Substitutions in a minibinder against a Cryptosporidium RRM domain-containing protein

Target sequence, from the Cryptosporidium RRM domain-containing protein: MSNNSRILYVRQLPYDISSTDLYDIFGRHGTIRQIRRGVGEDTKGTAFVVYDEIEDAKSALKQLSGFQVSGRYLTVLFFNNKSHY

Starting design, a minibinder of 78 residues: MSEEAERAFREFMEGEGGEAARELPREIVVRIFRINFEDLKELGGRVQYKPVEPPPSWTEAERRFRRAADRFLLRRRQ

In silico complex, binder last:
């Protein structure tokens, strides 16, 4: 059983990625409710991407796992409420 | 909206939210607040994560309202 979520946890983002780039990359896969990026030393380079629909998040995870941005390969996971972030 | 969300919304609008909502249709105001409330509830109020600027289609008034709502909701969870 998959722990699917409409929220994705994204790692390996360039520290200087713009809001425009974030919405451009993730918005191709569905309607985004919001994106939240880590602003502390422990959370820099990570973000939560919140979609309207779980199916859009599933599509994004599939398409964007390993996607290269500025020479870095993204890690995309479903949000798990029990995980450390 | 849930009862919890409606109570929070009323409290916000009686305070700082009313000013921020001044130029916005009520439907838009309710939608933005509900989404922000439910998403923060889901994320457990993780304060180390700040909202990224919304897509270009959002107006500045909508952006201001959302920022005010986010501040209110994060304070409420503290």
């Amino acid at each position: 059983m998959s722990n699917n979520s409409r929220i994705l946890y994204v790692r390996q983002l360039p520290y200087d990625i713009s809001s425009t780039d974030l919405y451009d990359i993730f918005g191709r896969h569905g309607t985004i409710r919001q994106i939240r990026r880590g602003v502390g030393e422990d959370t820099k380079g990570t973000a939560f991407v919140v979609y309207d629909e779980i199916e859009d998040a599933k599509s994004a995870l599939k398409q964007l796992s390993g996607f290269q941005v500025s020479g870095r390969y993204l890690t995309v996971l479903f949000f798990n409420n029990k995980s450390h972030y | 909206m849930s009862e919890e969300a409606e109570r929070a919304f009323r409290e916000f609008m009686e305070g700082e939210g009313g000013e921020a909502a001044r130029e916005l249709p009520r439907e838009i105001v309710v939608r933005i607040f509900r989404i922000n409330f439910e998403d923060l509830k889901e994320l457990g109020g993780r304060v180390q994560y700040k909202p990224v600027e919304p897509p270009p289609s959002w107006t500045e008034a909508e952006r201001r309202f959302r920022r005010a709502a986010d501040r209110f909701l994060l304070r409420r969870r503290q």

The site lies on the target's strands, which present Arg33, Gln34, Arg36 and Arg37 beside the nonpolar Ile7 and Phe48. Target Tyr23, on a helix, and Asp42, Thr43 and Phe79, in loops, border it. The binder meets this surface with its second and third helices, a short strand and the adjoining loops. All structures, and all verdicts on whether binding improves, declines or holds, come from computation rather than measurement. Each mutant is built on the working design, the best binder so far, and compared with it.

The first mutant is N36R/L43M/K50G. Binder Asn36 hydrogen-bonds to target Arg36, binder Leu43 rests on target Ile7, Phe48 and Phe79, and binder Lys50 pairs its backbone with target Arg37 and touches target Val39. The mutant is predicted to bind more weakly and is set aside. It has no reliable modelled placement, so the cause is uncertain. An arginine facing an arginine, a reshaped nonpolar contact and a flexible glycine in the strand could each contribute.

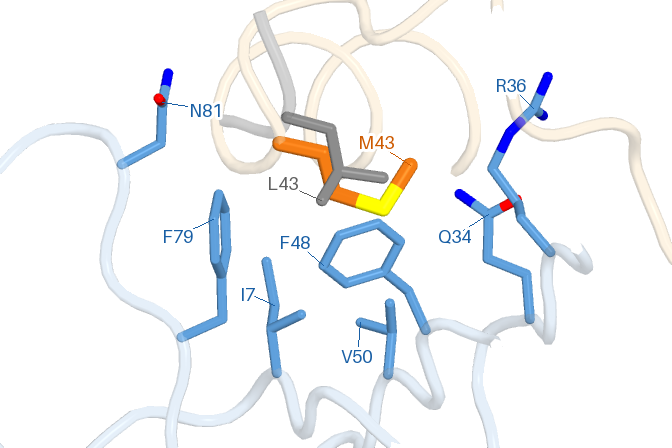
L43M near target Ile7, Phe48 and Phe79, with the old side chain gray, the new one orange and target residues blue. Throughout, dashed lines are the polar contacts of just the one model drawn; some don't hold up in repeat predictions, and the text doesn't count them.

I35F/L43V/R66T alters binder Leu43 again, along with binder Ile35, which lies against target Arg33, and binder Arg66, which hydrogen-bonds to target Gln34. Predicted binding is weaker, and the starting design stays. The docked arrangement is again uncertain. The shorter valine may fill the nonpolar patch less well, but its effect cannot be separated from the others.

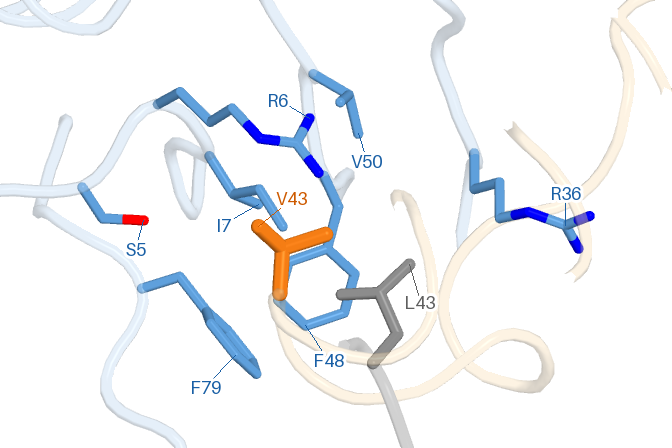
L43V, with the mutant laid onto the earlier design's pose, near target Ile7, Phe48 and Phe79.

Y49F removes the hydroxyl from binder Tyr49, which lies across target Arg36, Arg37, Gly38, Thr43, Thr46 and Phe48 and hydrogen-bonds to Thr46. Predicted binding is about the same, and the substitution is not adopted. Phenylalanine loses that bond but keeps the packing and adds target Ala47, suggesting that the ring matters more than the hydroxyl.

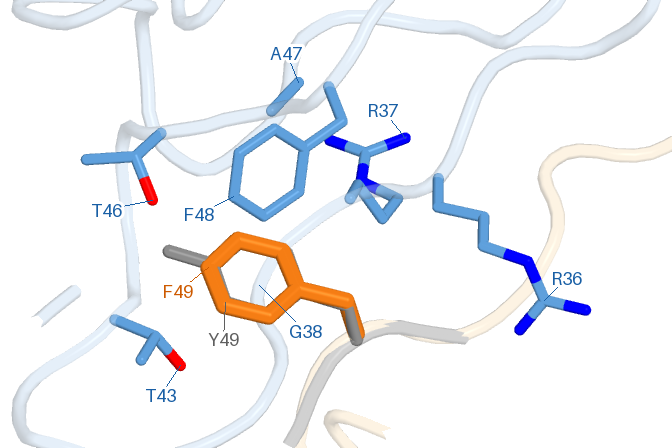
Y49F among target Arg36, Gly38, Thr46 and Phe48.

N36E/L40N replaces binder Asn36 and Leu40, which respectively hydrogen-bond to and graze target Arg36. This mutant is predicted to bind about as tightly as the working design, which is retained. The glutamate only brushes target Gln34 and Arg36, forming no salt bridge, and the new asparagine makes no lasting contact. Neither position appears critical here.

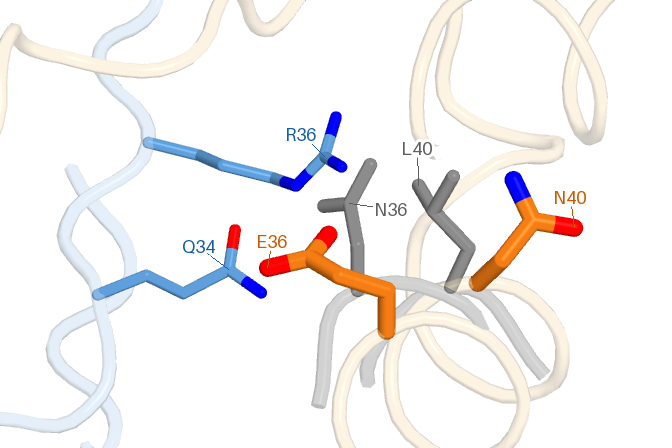
N36E/L40N beside target Gln34 and Arg36.

In I35D/Q48K/E53D, the outgoing binder residues are Ile35, against target Arg33; Gln48, which touches target Thr43 and pairs its backbone with target Val39; and Glu53, in faint contact with target Ser19 and Tyr23. The mutant is predicted to bind much more tightly and becomes the working design. Binder Asp35 forms a salt bridge and a backbone hydrogen bond with target Arg33. Binder Lys48 keeps the backbone pairing and adds a salt bridge to target Asp42, while binder Asp53 gains a backbone hydrogen bond to target Tyr23. Matching two target charges with their opposites probably explains much of the gain, though the share of each substitution is unknown.

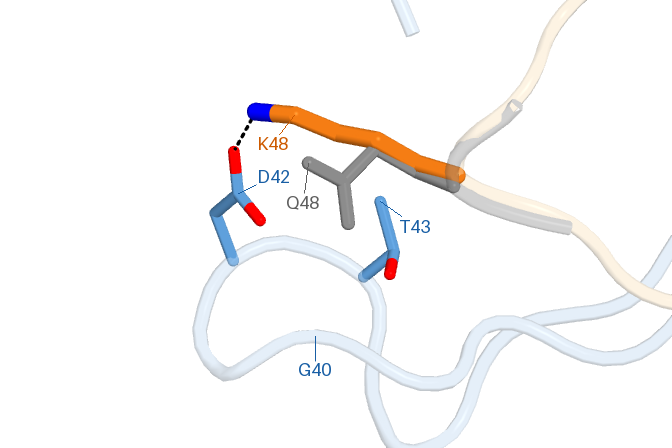
Q48K near target Gly40, Asp42 and Thr43.

P51M changes binder Pro51, a strand residue resting on target Arg36. Tighter binding is predicted, and the substitution is carried forward. Methionine only skims target Gln34, Ile35 and Arg36, so the contacts do not explain the gain. Removing proline may let the strand adopt a more suitable backbone shape.

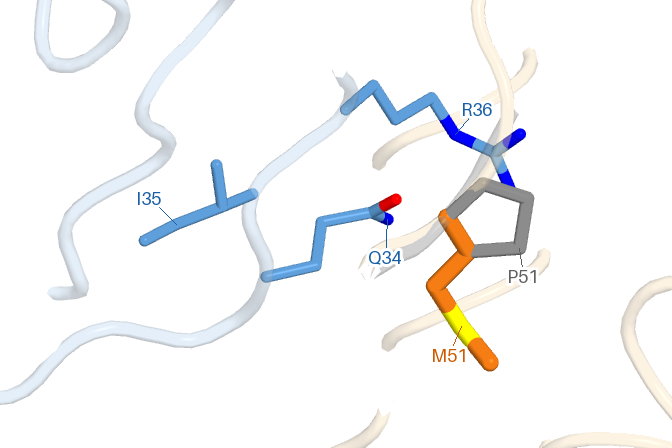
P51M beside target Gln34, Ile35 and Arg36.

G45A/Y49F combines a substitution at binder Gly45, a loop residue with no stable target contact, with the removal of the binder Tyr49 hydroxyl that bonds to target Thr46. The pair is predicted to bind more tightly, and both join the working design. Binder Phe49 keeps its packing on target Arg36, Arg37, Gly38, Thr43 and Phe48, loses Thr46 and Ala47, and reaches Tyr85. Binder Ala45 stays clear of the target but may stiffen the loop. Because Y49F alone was neutral in an earlier background, the gain could come from alanine, from the combination or from the changed surroundings.

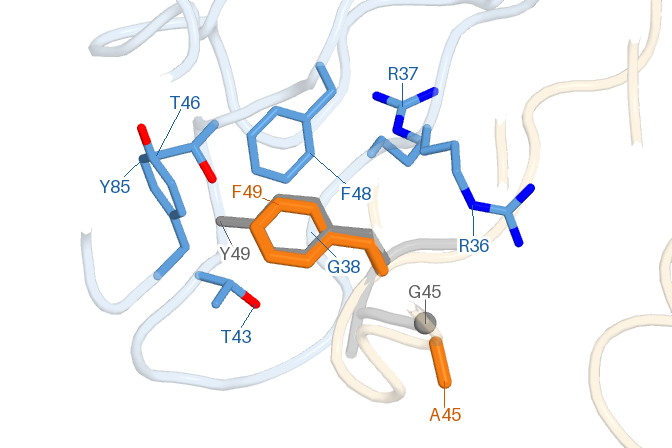
Y49F and G45A, shown with target Arg36, Thr46, Phe48 and Tyr85.

N36V/R66F/R77M involves three binder residues: Asn36 now only grazes target Gln34, Arg66 hydrogen-bonds to Gln34 while sitting near the like-charged target Arg36, and Arg77 has no persistent contact. Predicted binding is essentially unchanged, so none is kept. Binder Phe66 lies against target Gln34, the other two make no stable contact, and binder Glu38 gains a salt bridge to target Arg33. Relief of charge repulsion may offset the lost hydrogen bond.

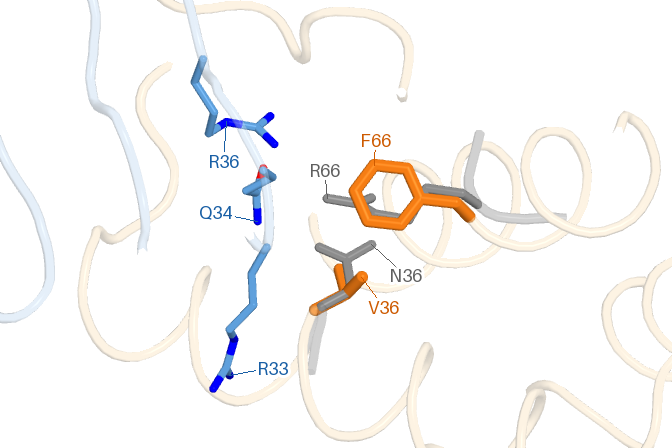
R66F and N36V near target Arg33, Gln34 and Arg36.

D35Q/F49Q/D70Y replaces the binder's Phe49 ring on the target strands and its Asp35 and Asp70, which form salt bridges with target Arg33 and Arg36, respectively. The mutant is predicted to bind much more weakly and is dropped. Both salt bridges disappear, although binder Gln35 still touches target Arg33 and binder Tyr70 hydrogen-bonds to target Arg36. Binder Gln49 retains most of the ring's neighbors and bonds to target Thr46. Neutral polar contacts seem a poor exchange for two charge pairs and an aromatic surface.

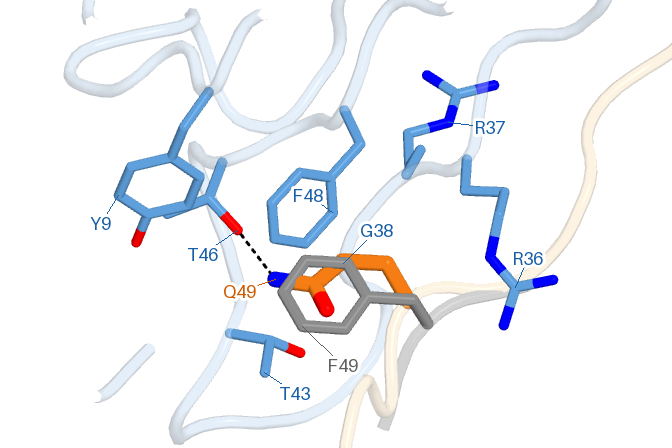
F49Q among target Arg36, Thr43, Thr46 and Phe48.

V29A/R66F shortens binder Val29, which has no steady hold on the target, and again replaces binder Arg66, the hydrogen-bond partner of target Gln34. The prediction is weaker binding, and the working design stands. Binder Phe66 again rests on target Gln34, while binder Phe49 loses target Tyr85. Since R66F was tolerated in another combination, the alanine may disturb the binder's own packing, but this is untested.

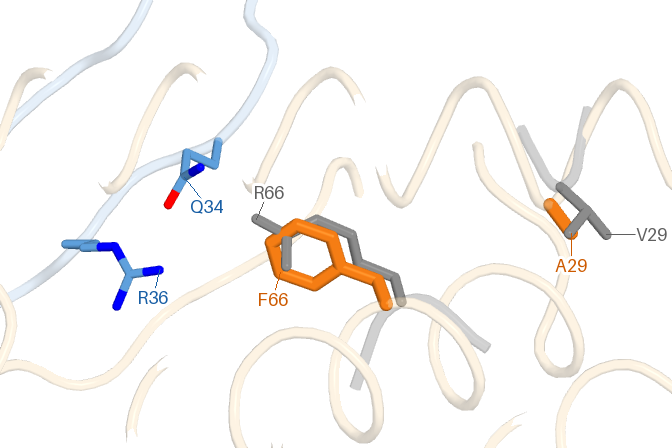
R66F and V29A, shown with target Gln34 and Arg36.

F49M/D53E/P54G changes the binder's Phe49 ring and two of its loop residues: Asp53, with a backbone hydrogen bond to target Tyr23, and Pro54, which brushes that tyrosine. This mutant is predicted to bind more weakly and is not retained. Methionine covers much of the ring's site but misses target Tyr85, and binder Glu53 loses the bond to target Tyr23. Binder Lys48 also loses its backbone pairing with target Val39. Added flexibility from methionine and glycine may loosen the whole segment.

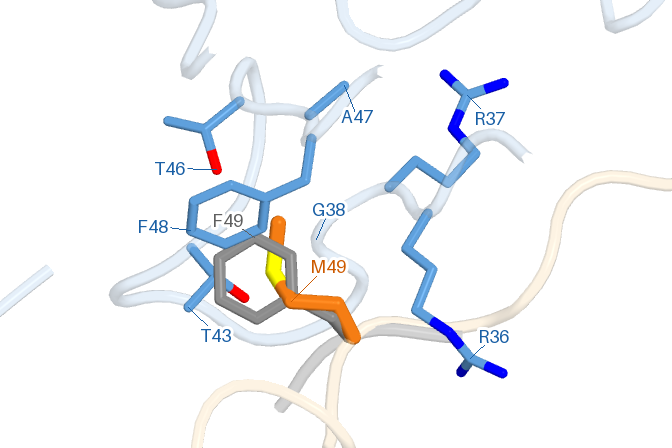
F49M among target Arg36, Gly38, Thr46 and Phe48.

L43I/R46K/F49L alters three binder residues that all contact target Phe48. Binder Leu43 also touches target Ile7, Arg36 and Phe79, binder Arg46 touches target Phe79, and binder Phe49 spans the neighboring strand. Predicted binding is far weaker, and the mutant is discarded. The isoleucine and leucine contact only target Phe48, and the lysine has no stable partner. Although each substitution is chemically conservative, this patch apparently depends on side-chain shape and reach.

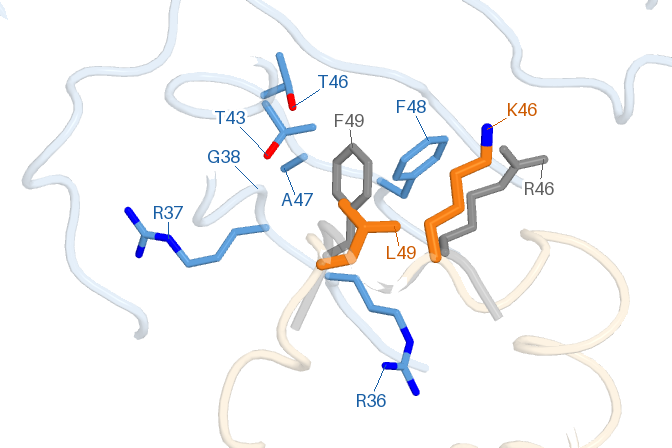
F49L and R46K, shown with target Arg36, Thr43 and Phe48.

E38H/F49E/L74Q pairs another replacement of the binder's Phe49 ring with changes at binder Glu38, which grazes target Arg6 and Arg33, and binder Leu74, which grazes target Arg36. Much weaker binding is predicted, leaving the working design in place. The histidine hydrogen-bonds to target Arg6 and the glutamine remains marginal. Binder Glu49 loses the ring's packing, only skimming target Arg37, Val39 and Gly40, and binder Lys48 loses its backbone bonds. Despite the nearby arginines, the ring's site seems unsuited to a charged side chain.

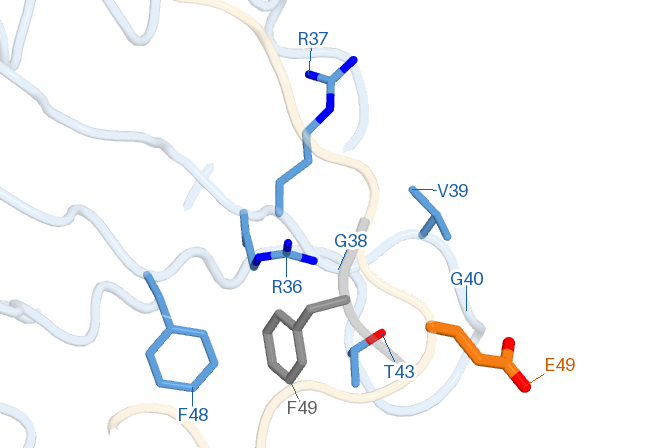
F49E near target Arg37, Val39, Gly40 and Phe48.

D70W/L74D acts on the binder's third helix, where Asp70 forms a salt bridge with target Arg36 and Leu74 lightly touches it. The mutant is predicted to bind more weakly and is passed over. Binder Asp74 takes over the salt bridge and binder Trp70 rests on target Gln34, but binder Asp35 and Asp39 lose hydrogen bonds to target Arg33 and Gln34, respectively. The bulky tryptophan may disrupt this polar network.

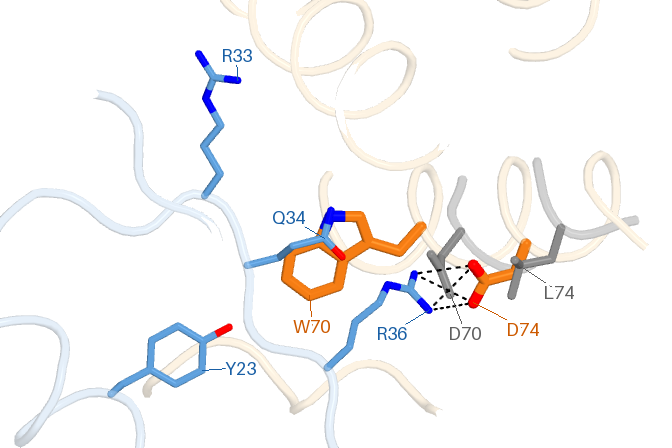
D70W/L74D near target Arg33, Gln34 and Arg36.

R63K/L74M replaces binder Arg63, which has no lasting target contact, and binder Leu74, at the fringe of target Arg36. Predicted binding is comparable, and neither substitution is adopted. The lysine stays out of contact and the methionine remains marginal, consistent with both positions being peripheral.

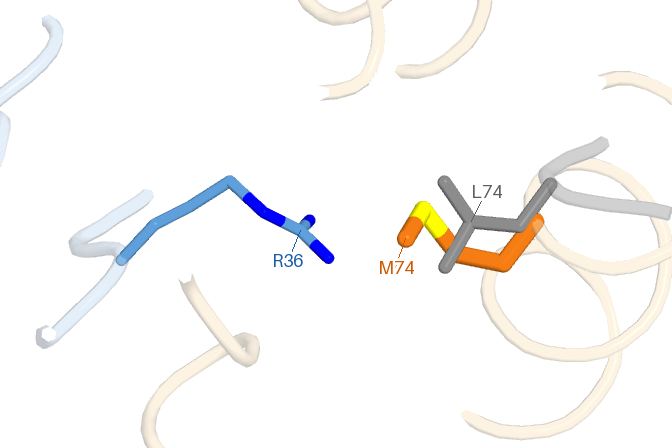
L74M beside target Arg36.

In E42M/M51I/L74D, binder Glu42 starts with a salt bridge to target Arg6 and a contact with target Ile7, while binder Met51 and Leu74 both brush target Arg36. The mutant is predicted to bind far more weakly and is not carried forward. No dependable bound structure emerges. Losing the charge opposite target Arg6 is a plausible cause, but the other substitutions may also matter.

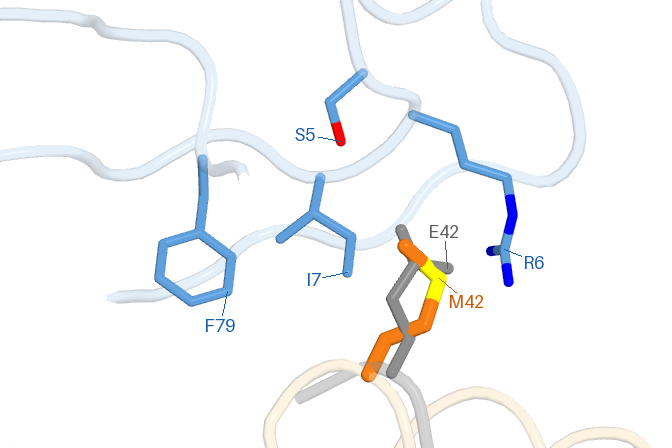
E42M near target Arg6, Ile7 and Phe79.

L74M alone changes binder Leu74 and its slight contact with target Arg36. No appreciable change in binding is predicted, and leucine stays. Methionine touches that arginine just as lightly, so the two nonpolar side chains appear interchangeable here.

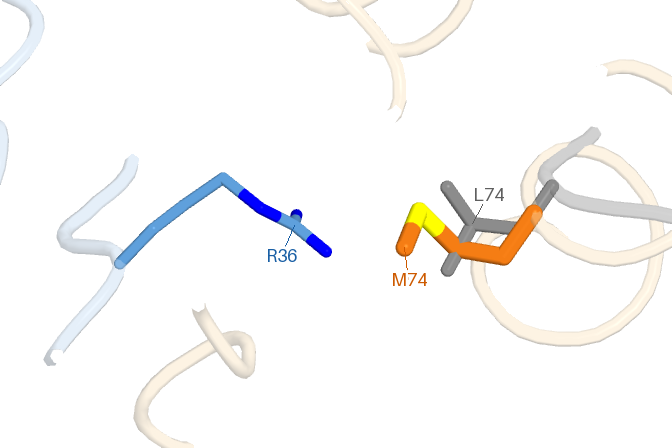
L74M near target Arg36.

K48D reverses the charge of binder Lys48, which forms a salt bridge with target Asp42 and backbone hydrogen bonds with target Val39 and Thr43. It is predicted to bind more weakly, so lysine is retained. Aspartate preserves the backbone bonds but loses target Asp42, and binder Phe49 loses target Tyr85. This single substitution supports the inference that a positive side chain suits this part of the target.

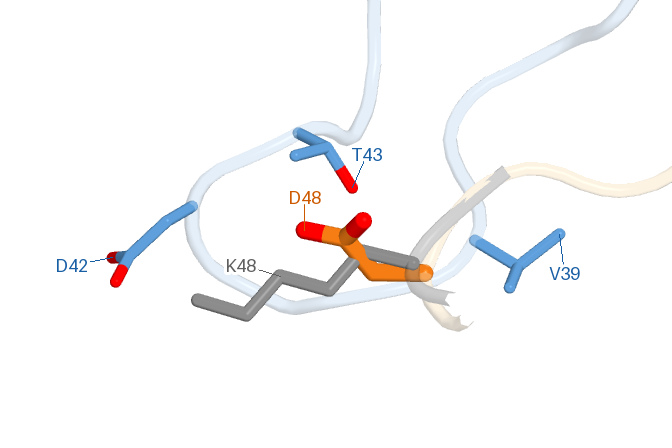
K48D near target Val39, Asp42 and Thr43.

K50N/P55L changes binder Lys50, whose backbone pairs with target Arg37, and binder Pro55, which rests on target Tyr23. Predicted binding is much weaker, and the mutant is set aside. The asparagine keeps the pairing and touches target Val39, whereas the leucine makes no stable contact and binder Phe49 trades target Tyr85 for Thr46. Proline may hold the loop against target Tyr23, although the two effects are not separated.

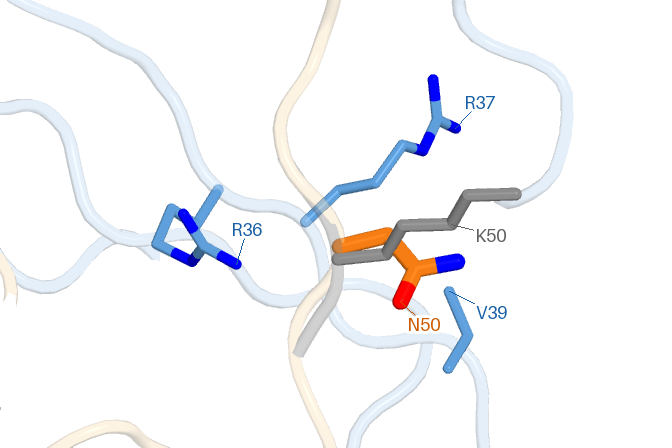
K50N near target Arg36, Arg37 and Val39.

The best design overall carries I35D/G45A/Q48K/Y49F/P51M/E53D. It has a confidently modelled interface and is predicted to bind much more tightly than the starting design.

Final sequence: MSEEAERAFREFMEGEGGEAARELPREIVVRIFRDNFEDLKELGARVKFKMVDPPPSWTEAERRFRRAADRFLLRRRQ

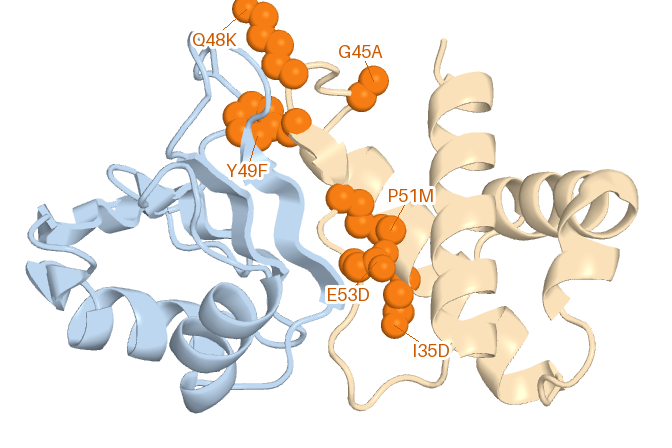
The final complex, with the target pale blue, the binder pale orange and side chains that differ from the start as orange spheres.

The predictions favor a binder that surrounds a well-fitted nonpolar center with complementary charges. That center uses an aromatic ring at binder position 49, over target Arg36 to Gly38 and Phe48, with binder Leu43 and Arg46 against target Phe48 and Phe79. Acidic side chains at binder positions 35, 39, 42 and 70 answer target Arg6, Arg33 and Arg36, and lysine at binder position 48 answers target Asp42. Binder residues 48, 50 and 52 pair their backbones with the target, while binder Asp53 and Pro55 engage target Tyr23. Methionine is preferred to proline at binder position 51, and positions 36, 63 and 74 appear to contribute little directly.

The clearest single feature to avoid is a negative charge at binder position 48. Mutants that remove the ring at 49, replace Leu43 or Pro55, or neutralize the acids at 35, 42 or 70 are also predicted to bind more weakly, although each of those results involves several substitutions at once.